Designing a minibinder for an MmcQ/YjbR family protein

The target, an MmcQ/YjbR family DNA-binding protein from Actinomycetota: MPNWDDVVRIGSGLPEVEESTWYRTPSLKVRGKGFARLRTEDSAPDTGLVLMCSLEEKEALLASGDPAFFTTPHYDGYGAILVDLDRVDPQQLAELVEEAWRRKAPATVVRHHDG

The starting minibinder, 69 residues long: MELLRHLRVLRKYGISEEGRRAAARMYVKAVREGKVPELLRILSDPRRAFRAIREFQAREAAEAGLANQ

This is the structural model for those sequences.
Amino acid sequence: MPNWDDVVRIGSGLPEVEESTWYRTPSLKVRGKGFARLRTEDSAPDTGLVLMCSLEEKEALLASGDPAFFTTPHYDGYGAILVDLDRVDPQQLAELVEEAWRRKAPATVVRHHDG
Amino acid sequence: MELLRHLRVLRKYGISEEGRRAAARMYVKAVREGKVPELLRILSDPRRAFRAIREFQAREAAEAGLANQ
């Protein structure tokens, strides 16, 4: 099962990513902009992940029926999807982390990464 | 999830971010209509994907024009 260390490993392979904190929780940022955060509220265990995404992709993920993807009233209408790390496919996780990075990274950084 | 893999492939084919967002909307519609397998087959072929996305966007634009009349 993936965990936050796996998310960090994935993100560290992307340009200009740094580990940081956001709302007093572990996060990943690119050029100072957060794109991934480990959610620790209300739940034990600490397996909730917040990833930036478009509202369109969020709706598609929620519609997919995959229980790994969810939202809460706090995040309704906000461009982030919540991910249950105990349920998410690791390959899908890697793809989602990269997409979150793309949303927050400067266009020049993304362009150089894509070559 | 097959959608994410298809979105990565569409980017490599040069589909714009707006086109990929349209593909996500097509997916939600396909779920509603029970046609996800058909959509994913279309999106797995670059020429079919490009055409289907353009046709979907054109249909959305036409429907928006009719709604304003």

The site is mostly helical and rich in glutamate. One stretch of the target supplies the loop residue S54, then E56, E57, E59, A60, L61, A63 and S64. Another supplies Q91, Q92, E95, L96, E98, E99, R102 and R103.

Every structure and outcome here reflects a computed view of the interface, with nothing measured at the bench. Each candidate makes one or more swaps in the best binder so far, called the working design, and is compared with it.

1. What happens when the starting design takes A24Y and M26L?

Prediction: The pair is computed to be strongly favorable. The starting binder cannot be placed reliably on the target, but this one can, with Y24 in helix 2 resting against target E56, E57 and A60. L26, in the same helix, makes no lasting contact. The ring probably covers a surface that alanine is too small to reach, although the swaps are not tested separately. Both enter the working design.

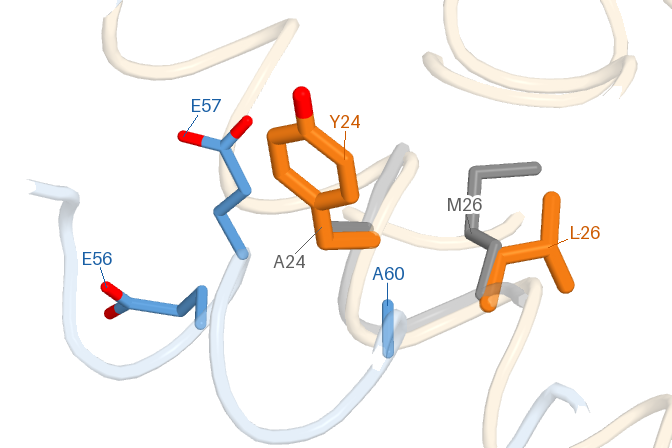
A24Y and M26L near target E56, E57 and A60, with old side chains in gray, new ones in orange and target residues in blue. Dashes in these pictures mark polar contacts in a single prediction; some don't hold up in repeat predictions, and the text doesn't count them.

2. How does the binder fare with R11V, R25K and V31S?

Prediction: This candidate is computed to be strongly unfavorable. In the working design, R11 in helix 1 forms a salt bridge with target E99, while in helix 2, R25 pairs with target E56 and V31 touches target A63. After the swaps the binder has no dependable placement. Lost charge pairing and lost nonpolar contact could both contribute.

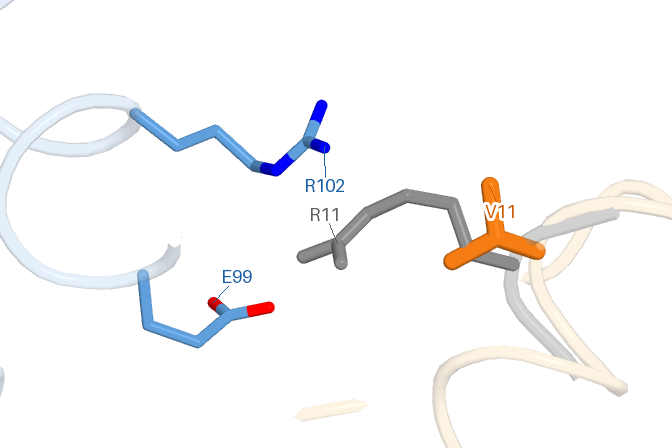
R11V with target E99 and R102.

3. What does Y24F do on its own?

Prediction: The swap is computed to be favorable. Phenylalanine lies against target E56, E57 and A60, just as tyrosine does, so the contacts alone do not explain the gain. One possibility is that the ring supplies the useful packing, while the hydroxyl is costly to withdraw from water. F24 is carried forward.

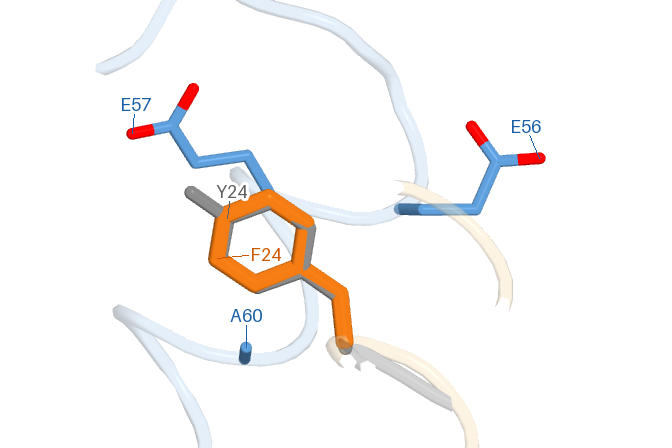
Y24F beside target E56, E57 and A60.

4. What comes of I15L, E18K and L43M?

Prediction: Together they are computed to be favorable. These binder positions lie in a loop, helix 2 and helix 3, respectively, and none keeps contact with the target before or after. E18K may make the overall charge better suited to an acidic site, or the other swaps may adjust the binder's fold, but the cause is unresolved. All three join the working design.

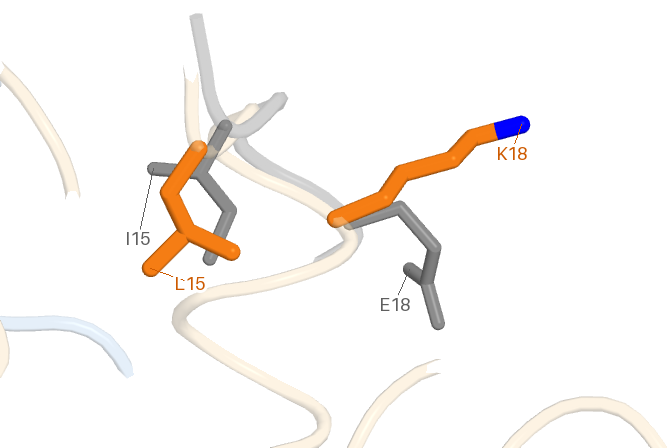
I15L and E18K, with no target residue near enough to draw.

5. How does R20K compare with the working design?

Prediction: It is computed to be unfavorable. R20 in helix 2 forms salt bridges with target E57 and E99 and also lies against E99. Lysine keeps only the bridge to E99. Since the charge is unchanged, the likely difference is arginine's longer reach and broad guanidinium group, which can link glutamates from both stretches of the site. R20 stays.

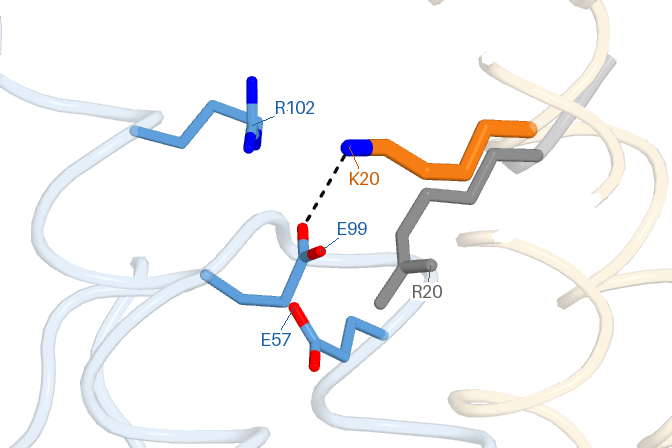
R20K with target E57, E99 and R102.

6. What is the effect of A58K and A62E?

Prediction: The pair is computed to be roughly neutral. Both positions sit in binder helix 4 and have no regular contact with the target, whichever residues they hold. The added charges also cancel, which may help explain why so little changes. The working design keeps its alanines.

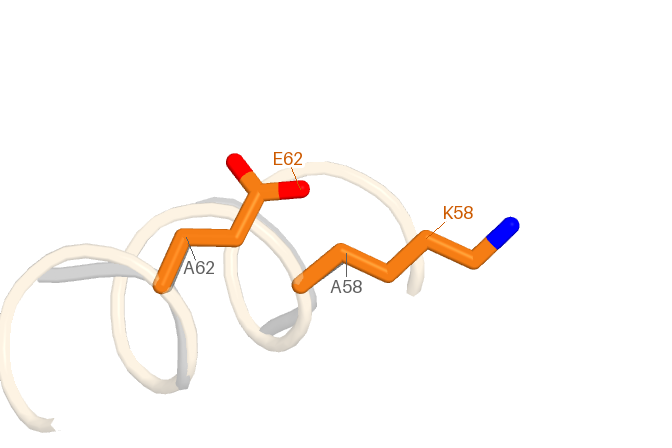
A58K and A62E on the binder, with no target residue within drawing range.

7. What follows from R21M with Y27Q?

Prediction: The result is computed to be highly unfavorable. R21 lies against target S54 and E56, whereas methionine meets only E56. Farther along helix 2, Y27 covers target A60 and S64, whereas glutamine just grazes A60. Packing thins at both places, and either loss could be responsible.

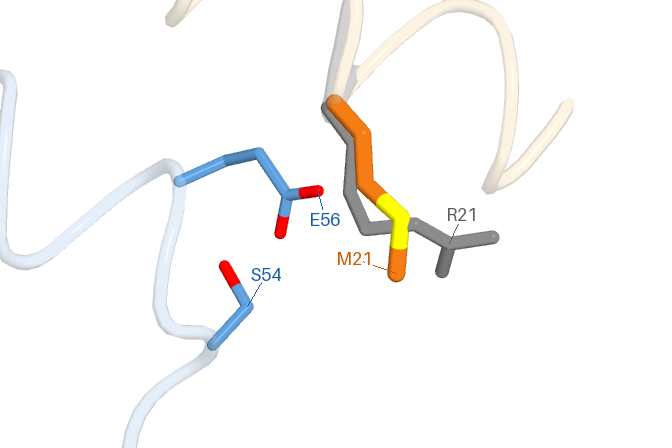
R21M next to target S54 and E56.

8. What if R20K is combined with R25M?

Prediction: This combination is computed to be strongly unfavorable. K20 again gives up the bridge to target E57. M25 still rests on target E56 but has no charge to pair with it. The setback exceeds that of R20K alone, suggesting that packing at binder position 25 does not replace the salt bridge.

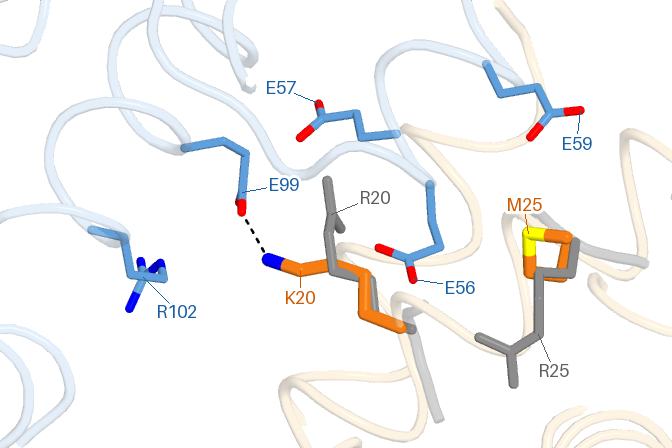
R20K and R25M among target E56, E57, E59, E99 and R102.

9. And if R20K is combined with R25K?

Prediction: These swaps, too, are computed to be strongly unfavorable. K20 bridges only to target E99, and K25 touches target E56 without forming a salt bridge, despite its positive charge. The inference is that both binder positions depend on arginine's shape as well as its charge.

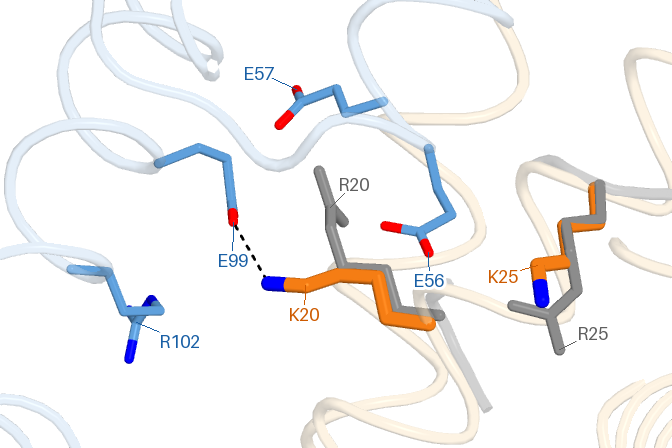
R20K and R25K among target E56, E57, E99 and R102.

10. How does the design respond to F24G?

Prediction: This single swap is computed to be highly unfavorable. The ring's packing against target E56, E57 and A60 gives way to faint contact with E56 and A60, and binder R32 loses its salt bridge with target E59. The ring therefore seems to help seat helix 2 as a whole. Glycine's flexibility may also weaken that helix.

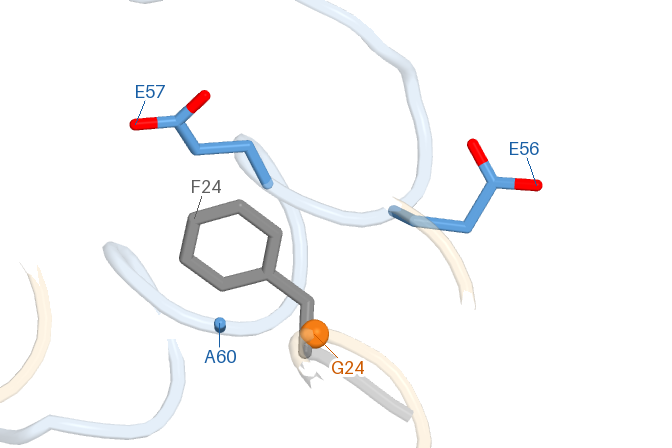
F24G facing target E56, E57 and A60.

11. What do L4R, R25M and Y27W do together?

Prediction: The trio is computed to be strongly unfavorable, and the binder's position becomes uncertain. Beforehand, L4 in helix 1 rests against target L96, R25 pairs with target E56, and Y27 covers target A60 and S64. The swaps put a charge at a nonpolar contact, remove one from a salt bridge and enlarge a ring. Any of these might disrupt the fit.

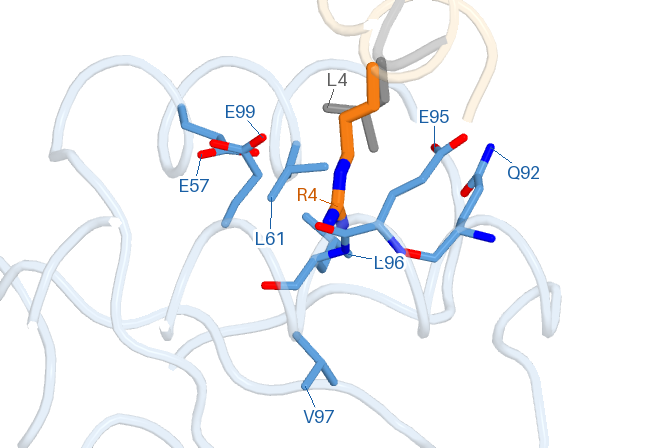
L4R overlaid on the working design's pose, near target E57, L61, Q92, E95 and L96.

12. Where do M1I, E2K and V28A lead?

Prediction: Their joint effect is computed to be very unfavorable. At the binder's tip, I1 keeps the backbone hydrogen bond to target Q92 but trades methionine's contact with target A60 and L61 for L61 and S64. Binder residue 2 only brushes Q92 either way. In helix 2, V28 touches target E59 and A60, while alanine reaches only E59. Reduced cover over A60 is a plausible cause, though no swap is isolated.

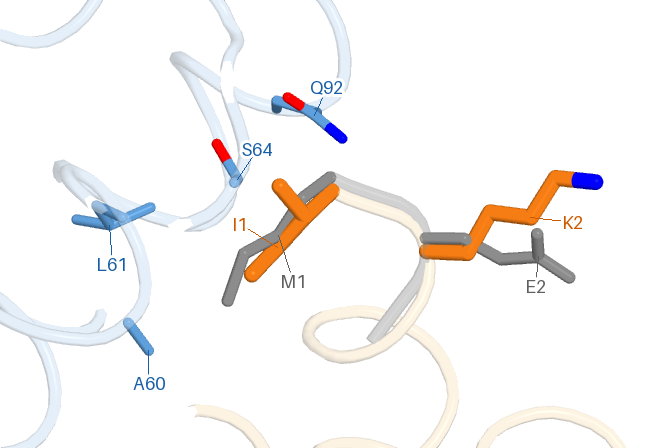
M1I and E2K with target A60, L61, S64 and Q92.

13. What about R5Y, F24H and R25Y?

Prediction: This candidate is computed to be strongly unfavorable, with no reliable arrangement on the target. Binder R5 only skims target Q91 and E95, so the other swaps are likelier causes. Histidine offers a smaller, more polar ring to the patch around target A60, and tyrosine cannot reproduce R25's salt bridge with target E56.

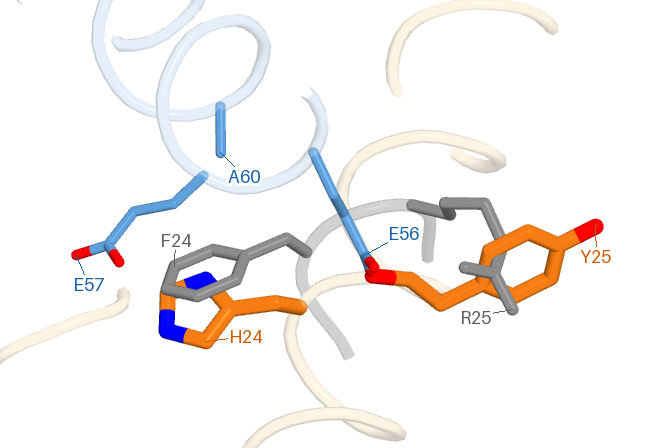
F24H and R25Y with target E56, E57 and A60.

14. How do R8Y and R11W affect the design?

Prediction: They are computed to be highly unfavorable, leaving the binder without a clear docking position. In the working design's helix 1, R8 lies along target E95 and pairs with E98, while R11 pairs with target E99 and rests against R102 despite their like charges. Bulky, neutral rings cannot form those salt bridges, which probably outweighs any relief from repulsion.

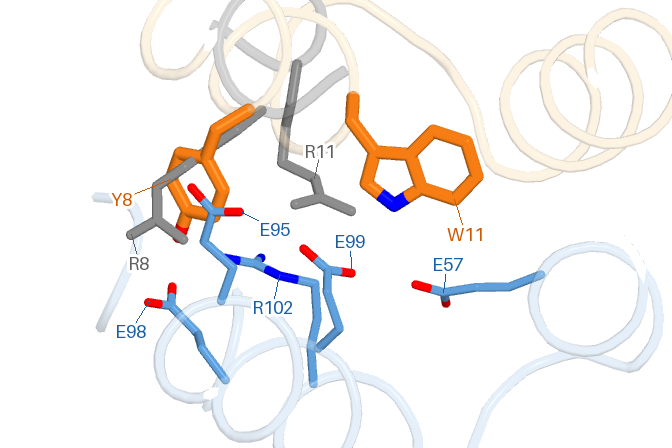
R8Y and R11W overlaid on the working design's pose, with target E57, E95, E98, E99 and R102.

15. What results from L4H with R11K?

Prediction: The pair is computed to be strongly unfavorable. H4 keeps leucine's contact with target L96 and adds a hydrogen bond to target E57. K11 bridges to target D114 instead of E99 and remains near the positive R102. Binder R8 also shifts, exchanging its packing on target E95 and bridge to E98 for a bridge to E95. The new polar contacts apparently fail to compensate for the original arrangement along helix 1.

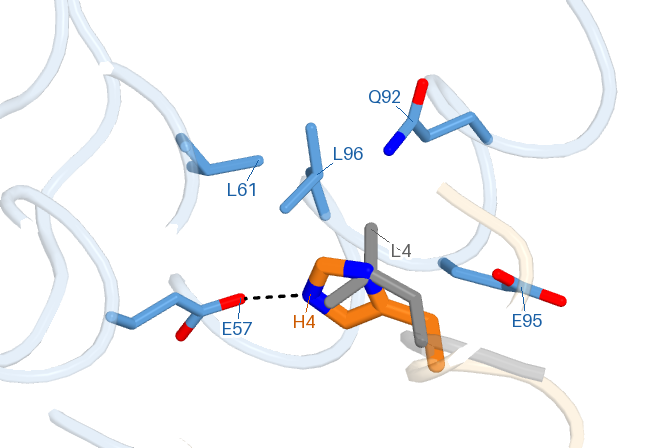
L4H amid target E57, L61, Q92, E95 and L96.

16. What if R11K comes with F24Y?

Prediction: The outcome is computed to be very unfavorable. K11 loses the bridge to target E99 and only grazes R102 and D114, while binder R8 now sits near the like charge of target R102. Y24 retains the ring's packing and adds a hydrogen bond to target E57. Candidate 3 already favors phenylalanine over tyrosine, so both swaps may share the cost.

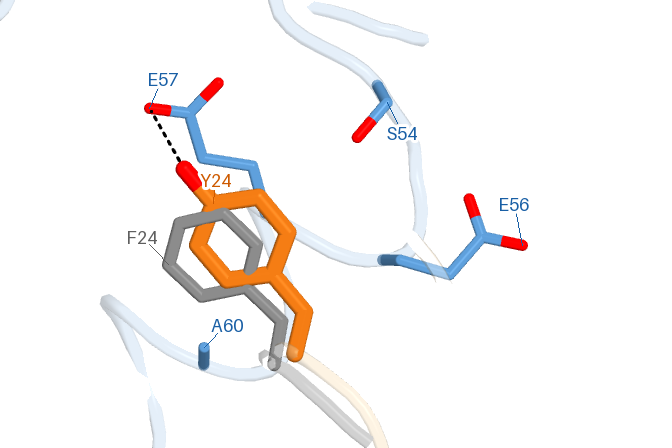
F24Y beside target S54, E56, E57 and A60.

17. How do E17V and R21M fare?

Prediction: These helix 2 swaps are computed to be strongly unfavorable. V17 removes a negative charge from beside target E99 but finds no lasting contact. M21 keeps target E56 and loses S54, as in candidate 7. That recurrence casts suspicion on R21M, although it is never tried alone.

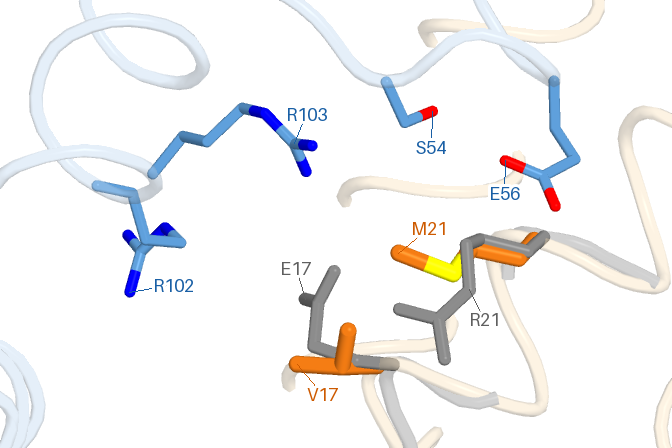
R21M and E17V with target S54, E56, R102 and R103.

18. What happens with R21Y and F24R?

Prediction: The combination is computed to be highly unfavorable, and no trustworthy placement emerges. It replaces both R21, which lies against target S54 and E56, and the ring over target E56, E57 and A60. Arginine might seem suited to those glutamates, but binder position 24 probably needs a nonpolar face against their carbon stems and the alanine. R21Y may contribute too.

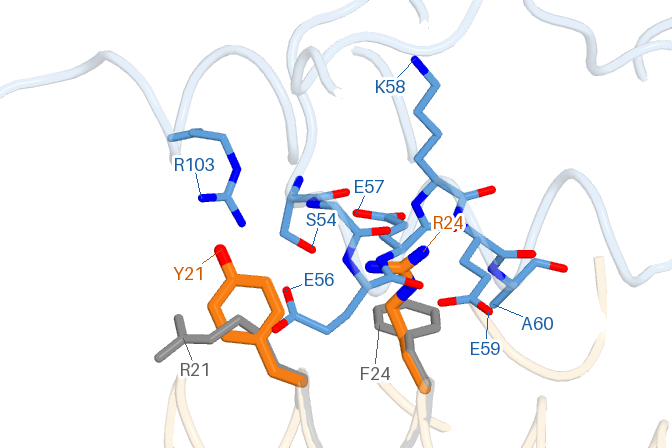
F24R and R21Y overlaid on the working design's pose, near target S54, E56, E57 and A60.

19. What does E17Y do by itself?

Prediction: It is computed to be unfavorable. Tyrosine removes the like charge beside target E99 and hydrogen bonds to target R103, while binder R21 gains a salt bridge with target E56. These changes look helpful and leave the result unexplained. E17 stays.

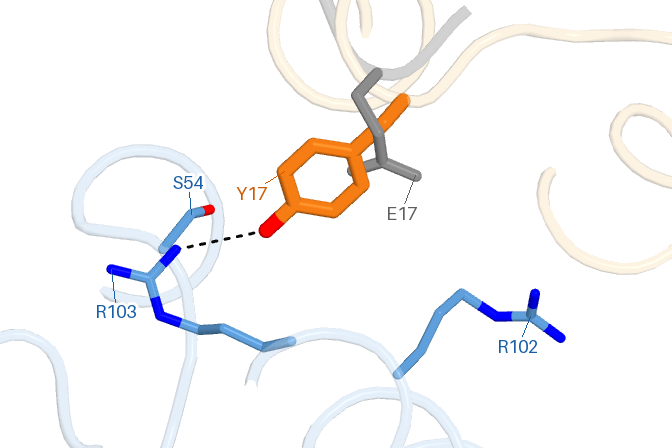
E17Y with target S54, R102 and R103.

The best design overall is candidate 4: MELLRHLRVLRKYGLSEKGRRAAFRLYVKAVREGKVPELLRIMSDPRRAFRAIREFQAREAAEAGLANQ

It carries I15L, E18K, A24F, M26L and L43M. Relative to the start it is computed to be strongly favorable, and its interface is predicted with confidence.

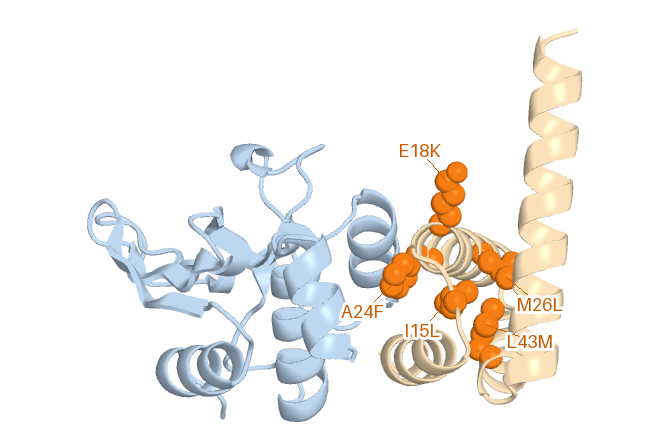
The whole final complex, with the target in pale blue, the binder in pale orange and side chains that differ from the start as orange spheres.

What does this target want from a binder?

The predictions favor an aromatic ring at binder position 24, preferably phenylalanine, against target E56, E57 and A60. Around it, binder M1, Y27, V28 and V31 cover the target helix from E59 to S64, and binder L4 meets target L96. Nonpolar or aromatic side chains appear to suit these supporting positions, though the evidence comes from combined swaps.

They also favor arginines facing the target's glutamates: binder R8 with target E98, R11 with E99, R20 with E57 and E99, R25 with E56, and R32 with E59. The case is clearest for R20, followed by R25, while R32 is untested. Binder R21, against target S54 and E56, also seems worth keeping.

The predictions argue against removing the ring at binder position 24, treating lysine as equivalent to an interface arginine, or trading those arginines for neutral residues. Nor do they reward every added hydrogen bond or relieved repulsion, since binder E17 fares better than tyrosine even beside target E99.